Q: What is the target, and where does the binder sit?

A: It is a putative zinc- or iron-chelating domain-containing protein from Verrucomicrobium sp. GAS474. The binder, a nanobody, is modelled against a mostly helical site that mixes leucines with charged and polar residues.

Q: Here is the target: MAAVGRLRASMSPAAFDELIGEAARLYRQYLDLLQSVAPGAPRGRLLHRLMDQEVAEAAHVPVSCRKGCAGCCHYEVEVTSDEGALLGEIVQRGYPIDRERLARLAARERRDPEWLKLAISENRCVFLGEDRACGIYENRPASCRKHLVTSPAALCTLVGESVIPVPLLSAEILMTAALNIEGTGCASLPKMVQAAMRDDEGKVEDR

And the starting nanobody: QVQLQESGGGLVQPGGSLRLSCAASGTDRPIDGMGWYRQAPGKERELVASILSRGHTYYAESVEGRFTISRDNVKNTLYLQMNSLKPEDTAMYYCRDFDTGSWGQGTQVTVSS

The predicted pose of the binder on its target:
């Protein structure tokens, strides 16, 4: 892929081979660790704690991300099925959700062009609070946790502009391992939330 | 073919301490990513603590602040220091090598007066 080719071109063959070997070893460790924990919410919690540790490796980088910028809270966010179970717990506890907008967002096919409009009000995450802070901060998806930029925050909302992400190879390896667990699904956050709400309504109907 | 042998379990009073060891053999590489798990009677095996090749550690919420995972790459041994032990810590404790997925045979920890 283009990112791997750029890395290969930027270093000696020996350094590149060592990097790839280290990446493969870390991938196996993450894959095995995640597989050793029960699927669903327990595995989602482990994924989030591991991701926070990887993101902490970049604590010295002067990122532009701060409370209130919220540009990335308008992106197409995909979550694992384990993370979906965590979102289900939040919804089942009664977190307020705009159900009509949720239904419209959940109906989108993957890579729907509307996501590319970025910070339009329709794209707003169903968990983004009025204070422009995530209402489920302690349960943010892994992809949200690893999204850090050094470019000006305003660029995250501008069509046709390029952000400068913090390169977190170990965080990407962790995310890849989480997605490669046998039986793990992946879908947009709205789809996962909608599914969790339909399951909850089914349980109520059964009573 | 890594082989893992736990030791250091035993009977201890509440508030006491134990140090578990997991000796790794049958491999030329140093121990790297490993974890401690436990299984109480009637419960599923759960992750207690882990340490990865980068030195990152994880602790289950129930043991955070009381347990410390560490490793000695010279002795090829993983440790779990368990302080302020509670009756609910009673379980069979296992180590696991994350590269191979191998488990040890386990060591019993019993916290009782």
């Amino acid at each position: 892929m283009a990112a791997v080719g750029r890395l290969r071109a930027s270093m000696s063959p020996a350094a590149f081979d060592e990097l790839i070997g280290e990446a493969a070893r870390l991938y196996r460790q993450y894959l095995d660790l995640l597989q050793s924990v029960a699927p669903g919410a327990p595995r989602g919690r482990l994924l989030h704690r591991l991701m926070d540790q990887e993101v902490a490796e970049a604590a010295h980088v002067p990122v532009s991300c701060r409370k209130g910028c919220a540009g990335c809270c308008h992106y197409e966010v995909e979550v694992t099925s384990d993370e979906g179970a965590l979102l289900g717990e939040i919804v089942q506890r009664g977190y307020p959700i705009d159900r009509e907008r949720l239904a419209r967002l959940a109906a989108r096919e993957r890579r729907d062009p509307e996501w590319l409009k970025l910070a339009i009000s329709e794209n707003r995450c169903v968990f983004l609070g009025e204070d422009r802070a995530c209402g489920i901060y302690e349960n943010r998806p892994a992809s949200c946790r690893k999204h850090l930029v050094t470019s000006p925050a305003a660029l995250c909302t501008l069509v046709g502009e390029s952000v400068i992400p913090v390169p977190l190879l170990s965080a990407e390896i962790l995310m890849t391992a989480a997605l490669n667990i046998e039986g793990t699904g992946c879908a947009s956050l709205p789809k996962m939330v909608q599914a969790a709400m339909r399951d909850d309504e089914g349980k109520v109907e059964d009573r | 073919q890594v082989q893992l042998q736990e030791s250091g379990g035993g009977l201890v009073q509440p508030g006491g301490s134990l140090r578990l060891s997991c000796a790794a053999s049958g491999t030329d590489r140093p121990i790297d990513g490993m974890g401690w798990y436990r299984q109480a009677p009637g419960k599923e095996r759960e992750l207690v603590a882990s340490i990865l090749s980068r030195g990152h550690t994880y602790y289950a919420e129930s043991v955070e602040g009381r347990f410390t995972i560490s490793r000695d790459n010279v002795k090829n041994t993983l440790y779990l220091q368990m302080n302020s032990l509670k009756p609910e810590d009673t379980a069979m404790y296992y180590c696991r090598d994350f590269d191979t997925g191998s488990w040890g045979q386990g060591t019993q920890v019993t916290v009782s007066s």

How should I read your answers?

A: Structures and binding effects alike are computed, not measured, and may be mistaken. Numbering runs sequentially along each chain. Each mutant is built on, and compared with, the best design so far.

Q: What's the binding verdict on His56→Leu in CDR2?

A: Indifferent: no real change is predicted, so His56 stays. It packs against the target's Gln53, Glu54 and Glu57 and hydrogen-bonds to both glutamates. Leucine only grazes them, so the contacts don't explain the tie.

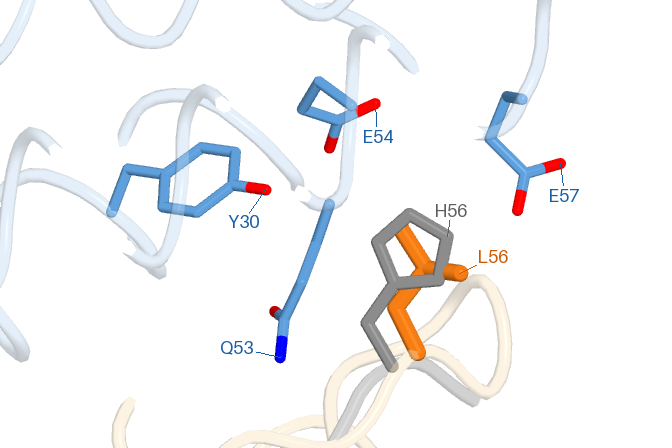
His56→Leu with target Tyr30, Gln53, Glu54 and Glu57, showing the old side chain in gray, the new in orange and the target's residues in blue. Dashes in these pictures mark polar contacts in a single prediction; the description keeps to bonds found in a majority of the models.

Q: Should I prioritize Asp99→Lys in CDR3?

A: No, predicted binding falls sharply. Asp99 forms a salt bridge with the target's Arg28, and the mutant has no reliable placement. Reversing the charge probably turns attraction into repulsion.

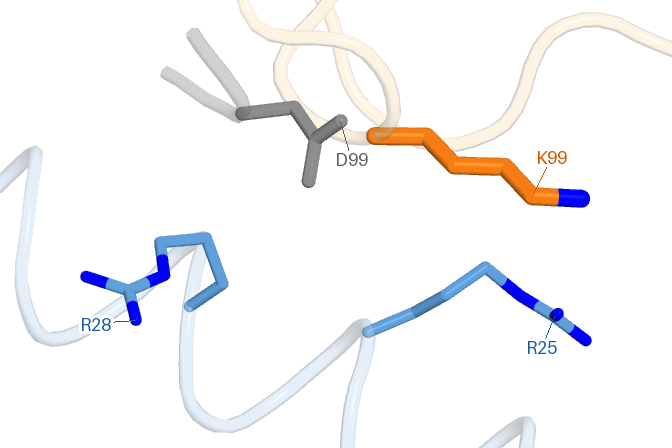
Asp99→Lys with target Arg25 and Arg28.

Q: Does Gly101→Lys in CDR3 make the binder stick better?

A: No, predicted binding stays roughly level, so glycine remains. Lysine rests against the target's Asp32, which glycine only brushes. Elsewhere, gains and losses may cancel: packing shifts, and the binder's Arg54 loses its salt bridge to the target's Glu57.

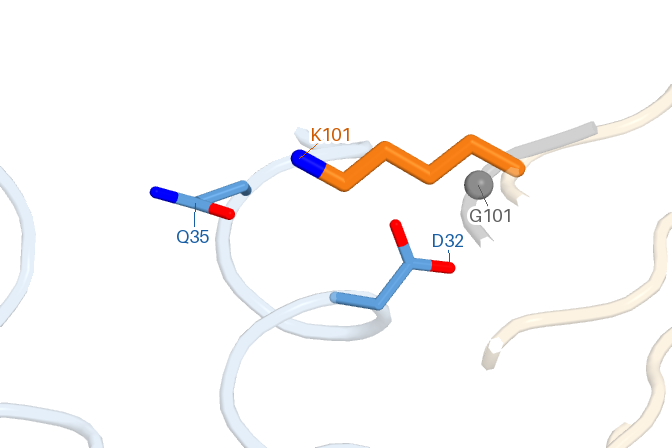
Gly101→Lys with target Asp32 and Gln35.

Q: Is binding preserved, improved or reduced following Gly33→Ala in CDR1?

A: Reduced, the prediction says. Gly33 lies just within reach of the target's Gln29, and with alanine the complex is uncertain. There may be no room for a methyl group, or the loop may need glycine's flexibility.

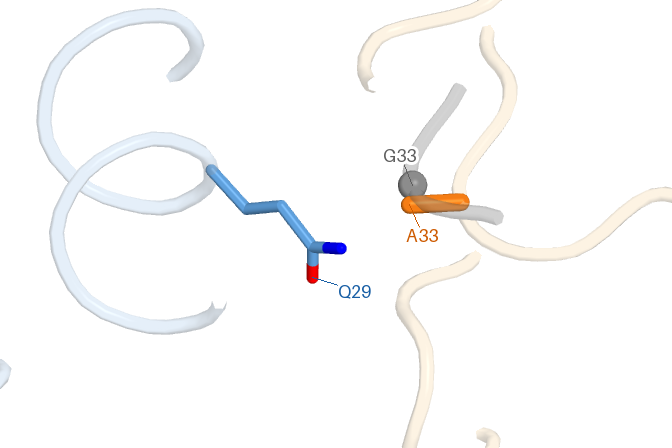
Gly33→Ala with target Gln29.

Q: How does Ser53→Asn in CDR2 compare with the best design so far?

A: Its predicted affinity falls short. Ser53 hydrogen-bonds to the target's Gln29 through both backbone and side chain. Asparagine yields no dependable structure, perhaps because its longer side chain cannot fit that arrangement.

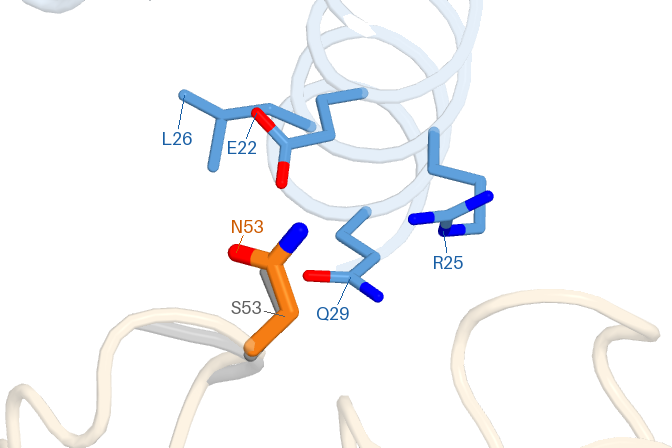
Ser53→Asn with target Glu22, Arg25, Leu26 and Gln29.

Q: Could Tyr58→Ile in CDR2 give a tighter hold?

A: Yes, a tighter hold is predicted, making this the best design so far. Isoleucine keeps tyrosine's packing against the target's Leu46 and Arg49 and adds Leu50. A branched hydrocarbon seems to suit this leucine patch. The binder's Arg54 and Arg96 also gain packing, against the target's Glu54 and Asp32 respectively.

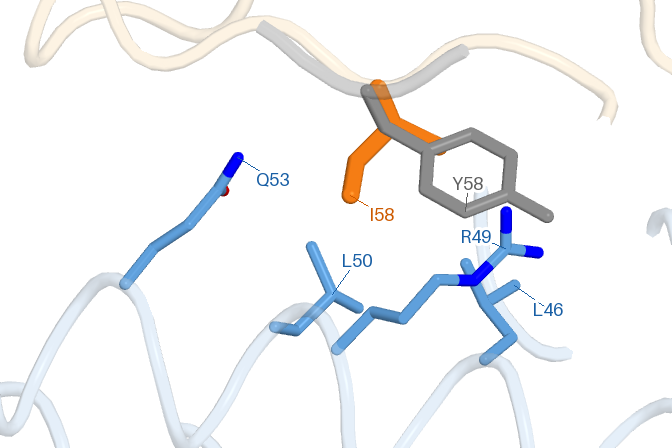
Tyr58→Ile with target Leu46, Arg49, Leu50 and Gln53.

Q: With Ile58 in place, what's the verdict on His56→Leu?

A: Unfavorable: weaker predicted binding. Histidine here touches the target's Gln53, Glu54 and Glu57, hydrogen-bonding to the last. Leucine keeps only packing with Glu57, and the binder's Arg54 loses packing with the target's Glu54 and Ser170. Since this edit ties in the starting design, its cost apparently depends on its surroundings.

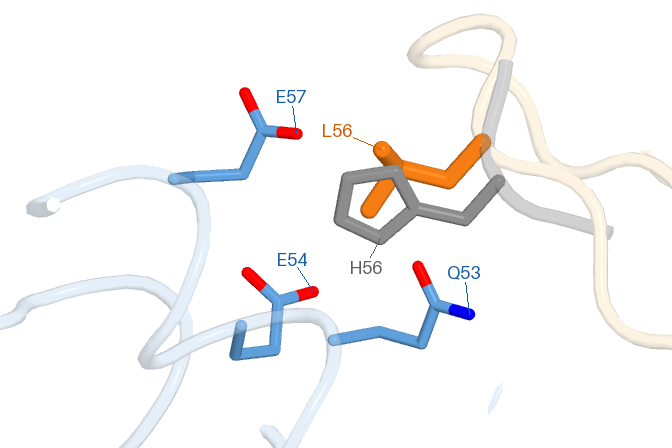
His56→Leu with target Gln53, Glu54 and Glu57.

Q: Should I put Arg54→Glu in CDR2 high on my list?

A: No, expected binding drops steeply. Arg54 forms salt bridges with the target's Glu54 and Glu57 and lies against Leu26 and Ser170. The mutant cannot be placed with confidence, probably because it brings a negative charge to an acidic patch.

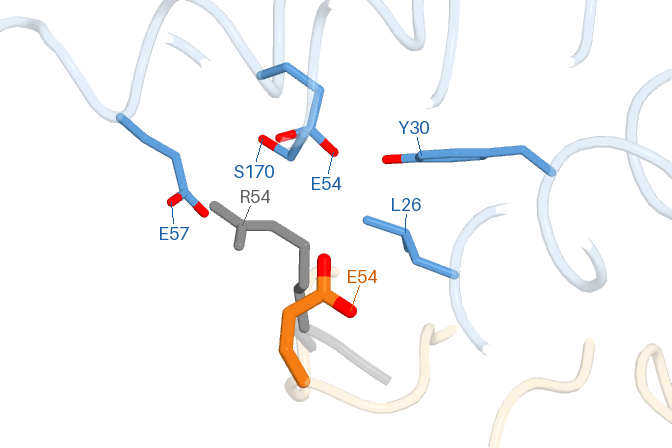
Arg54→Glu with target Leu26, Tyr30, Glu54, Glu57 and Ser170.

Q: Does the binder stick better with Asp32→Asn in its CDR1?

A: No, predicted binding is worse. The binder's Asp32 hydrogen-bonds to the target's Gln29, which asparagine hardly reaches, and the binder's Leu52 and Arg54 lose some packing. The two side chains are similar in shape, so the charge may matter.

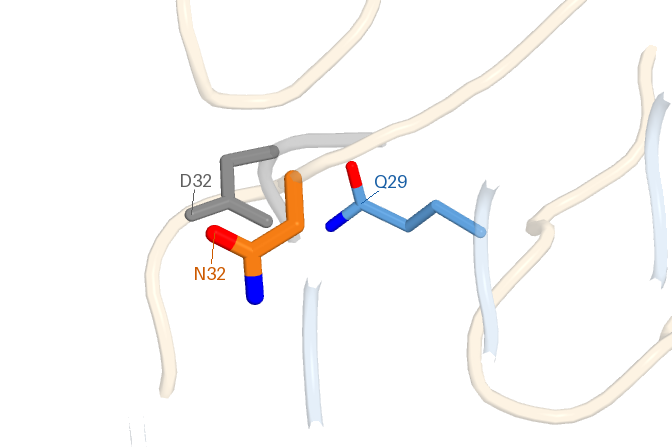
Binder Asp32→Asn with target Gln29.

Q: Does Asp32→Phe at the same position preserve, improve or reduce binding?

A: It reduces modelled binding. The ring leans on the target's Arg25 but cannot replace the hydrogen bond to Gln29. The binder's Arg54 also loses touch with the target's Ser170.

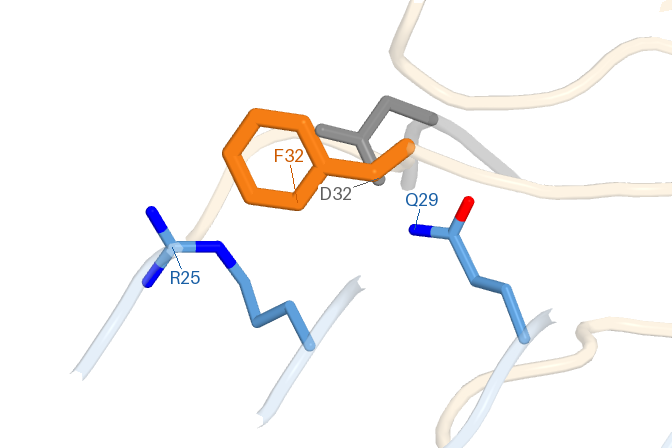
Binder Asp32→Phe with target Arg25 and Gln29.

Q: How does Arg96→Ser in CDR3 compare in affinity?

A: It is predicted to trail the best design so far. Arg96 packs against the target's Asp32 and forms a salt bridge with it. Serine, short and uncharged, makes no lasting contact. The hydrogen bond from the binder's own Asp32 to the target's Gln29 also disappears.

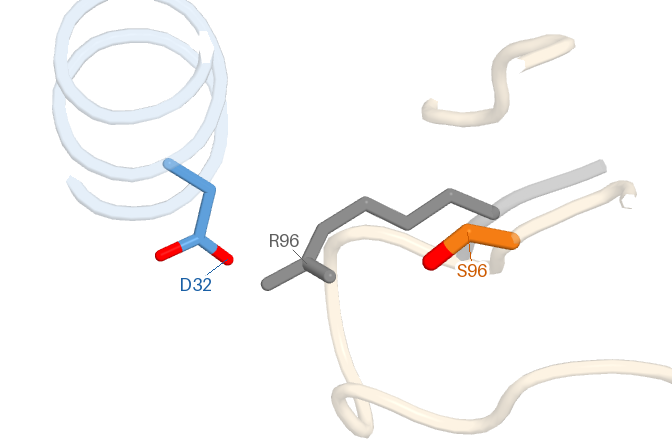
Arg96→Ser with target Asp32.

Q: Could Asp32→Ile in CDR1 tighten the hold?

A: No, a looser hold is expected. Isoleucine merely skims the target's Arg25 and Gln29, without aspartate's hydrogen bond. All three replacements remove a negative charge near Arg25, which may be their shared weakness.

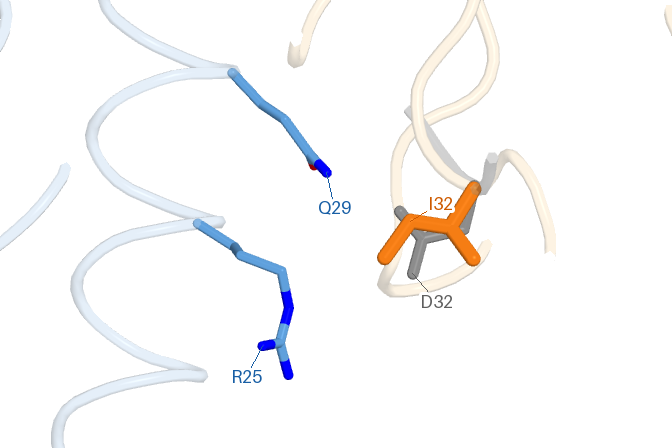
Binder Asp32→Ile with target Arg25 and Gln29.

Q: What's the verdict on Leu52→Ile in CDR2 together with Phe98→Gln in CDR3?

A: Favorable: stronger predicted binding, and both edits carry forward. Position 52 keeps the target's Tyr30 and trades Leu33 for Gln29. Phe98 covers the target's Gln29, Asp32 and Leu33, whereas glutamine keeps only Asp32. The binder's Asp32 also loses its hydrogen bond. These contacts don't account for the gain, and neither edit can be credited alone.

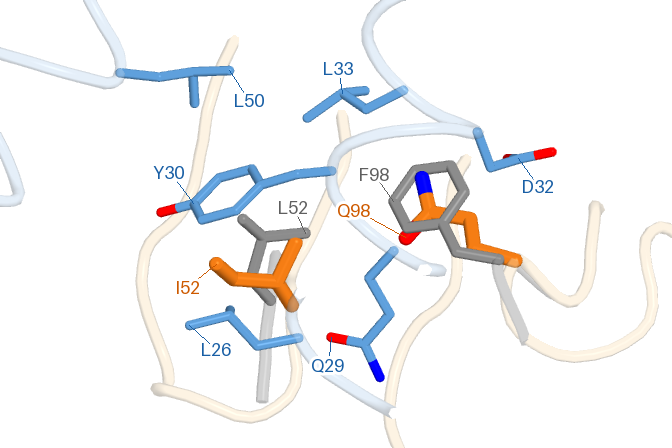
Leu52→Ile and Phe98→Gln with target Leu26, Gln29, Tyr30, Asp32, Leu33 and Leu50.

Q: Should I prioritize Gln98→Tyr at that CDR3 position?

A: Yes, predicted binding rises greatly, and this becomes the best design so far. Glutamine touches only the target's Asp32, while tyrosine also spans Gln29 and Leu33. The binder's Asp32 regains its hydrogen bond to Gln29. A broad ring with a polar tip plausibly suits this partly polar, partly oily surface.

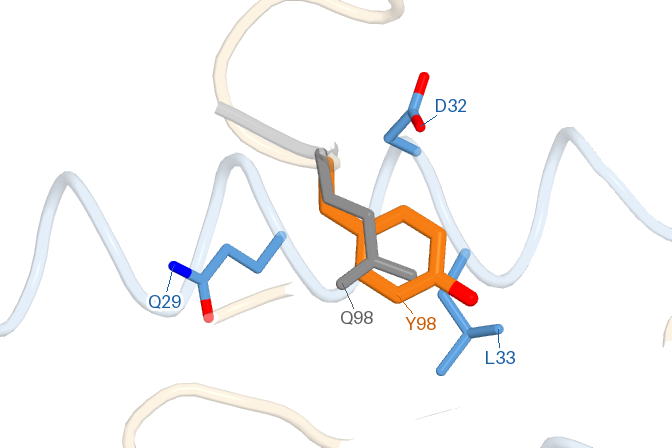
Gln98→Tyr with target Gln29, Asp32 and Leu33.

Q: Does Ser50→Lys in CDR2 help the binder stick?

A: No, it makes predicted binding much worse. Ser50 sits against the target's Leu33, and lysine leaves no trustworthy model of the complex. A long, charged side chain probably finds too little room there.

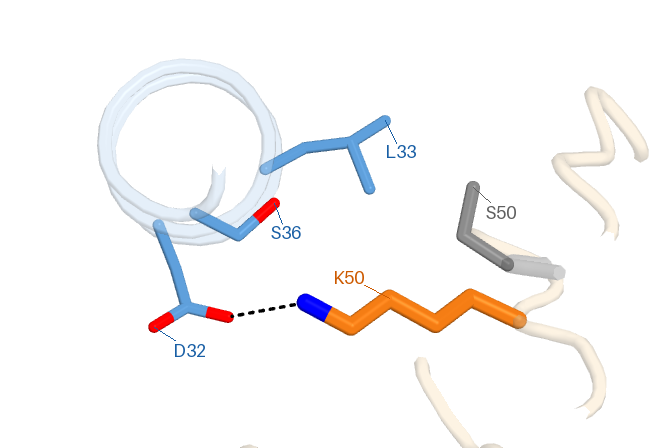
Ser50→Lys with target Asp32, Leu33 and Ser36.

Q: Is binding preserved, improved or reduced by Asp99→Phe in CDR3?

A: Reduced, as computed. In this design Asp99 touches and hydrogen-bonds to the target's Gln29. Phenylalanine lies against Arg25 and Arg28 instead. Taken with the lysine result, this suggests that an acid suits the position better, with those arginines nearby.

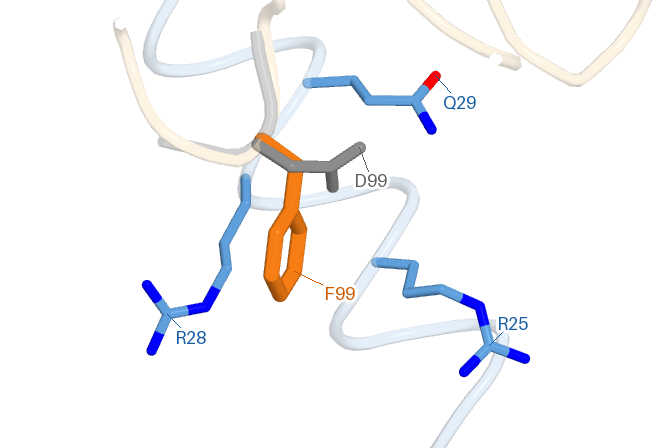
Asp99→Phe with target Arg25, Arg28 and Gln29.

Q: How does Ser50→Ile in CDR2 compare with the best design so far?

A: It falls far short in predicted affinity. Serine's neighbor, the target's Leu33, might seem to welcome a hydrophobic partner, yet no convincing placement emerges. With both lysine and isoleucine faring badly, size is the likelier problem than charge.

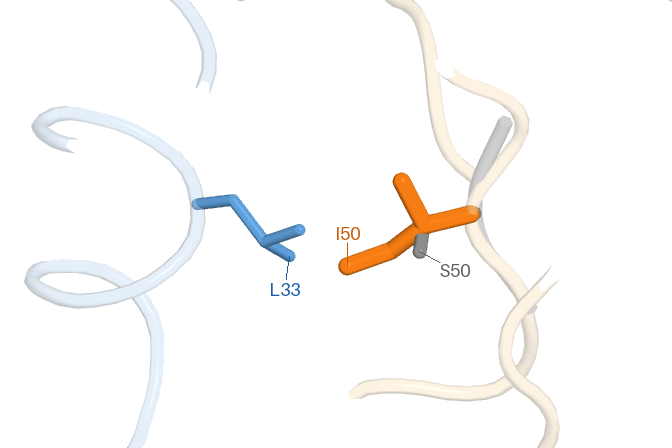
Ser50→Ile, laid onto the earlier design's pose, with target Leu33.

Q: Could Tyr98→Lys in CDR3 give a firmer grip?

A: No, the predicted grip is much looser. Lysine keeps the target's Asp32 and Leu33 but loses Gln29, and forms no salt bridge. The binder also loses the hydrogen bonds from its Asp32 and Tyr37 to the target's Gln29 and Ser36, and Ser50's packing with Leu33. The ring may help seat the surrounding interface.

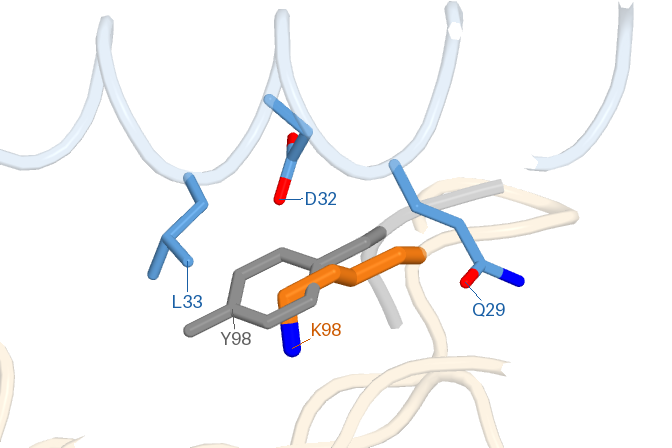
Tyr98→Lys with target Gln29, Asp32 and Leu33.

Q: Which design comes out best overall?

A: The one carrying Leu52→Ile, Tyr58→Ile and, by way of glutamine, Phe98→Tyr. It is predicted to bind far better than the start, with a confidently modelled interface.

Its sequence: QVQLQESGGGLVQPGGSLRLSCAASGTDRPIDGMGWYRQAPGKERELVASIISRGHTIYAESVEGRFTISRDNVKNTLYLQMNSLKPEDTAMYYCRDYDTGSWGQGTQVTVSS

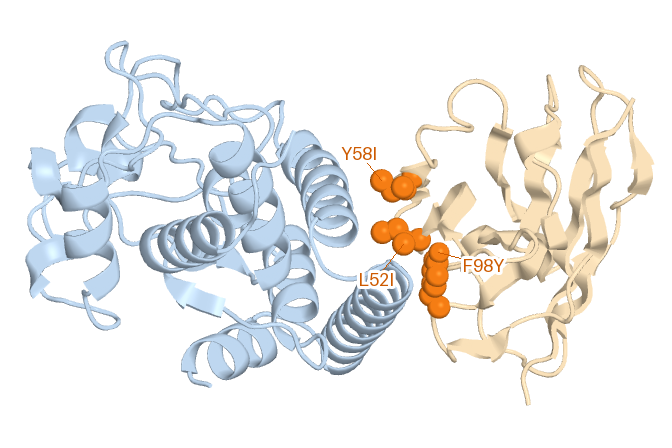
The final complex, with the target pale blue, the binder pale orange and side chains that differ from the start as orange spheres.

Q: What does this target want from a binder?

A: The predictions favor isoleucine at binder position 58, against the target's Leu46 and Leu50, and tyrosine at 98, across its Gln29, Asp32 and Leu33. Ile52 sits against the target's Tyr30, though its own contribution is unresolved.

They also favor matched charges: binder Arg54 for the target's Glu54 and Glu57, Arg96 for its Asp32, and aspartates at binder positions 32 and 99, near its Arg25, Arg28 and Gln29. Histidine is the safer choice at 56. The binder's framework adds contacts through Tyr37, Leu47 and Glu64, which these mutants leave untested.

What the predictions disfavor is reversing or removing those charges, putting lysine at 98, and enlarging the binder's small Gly33, Ser50 or Ser53.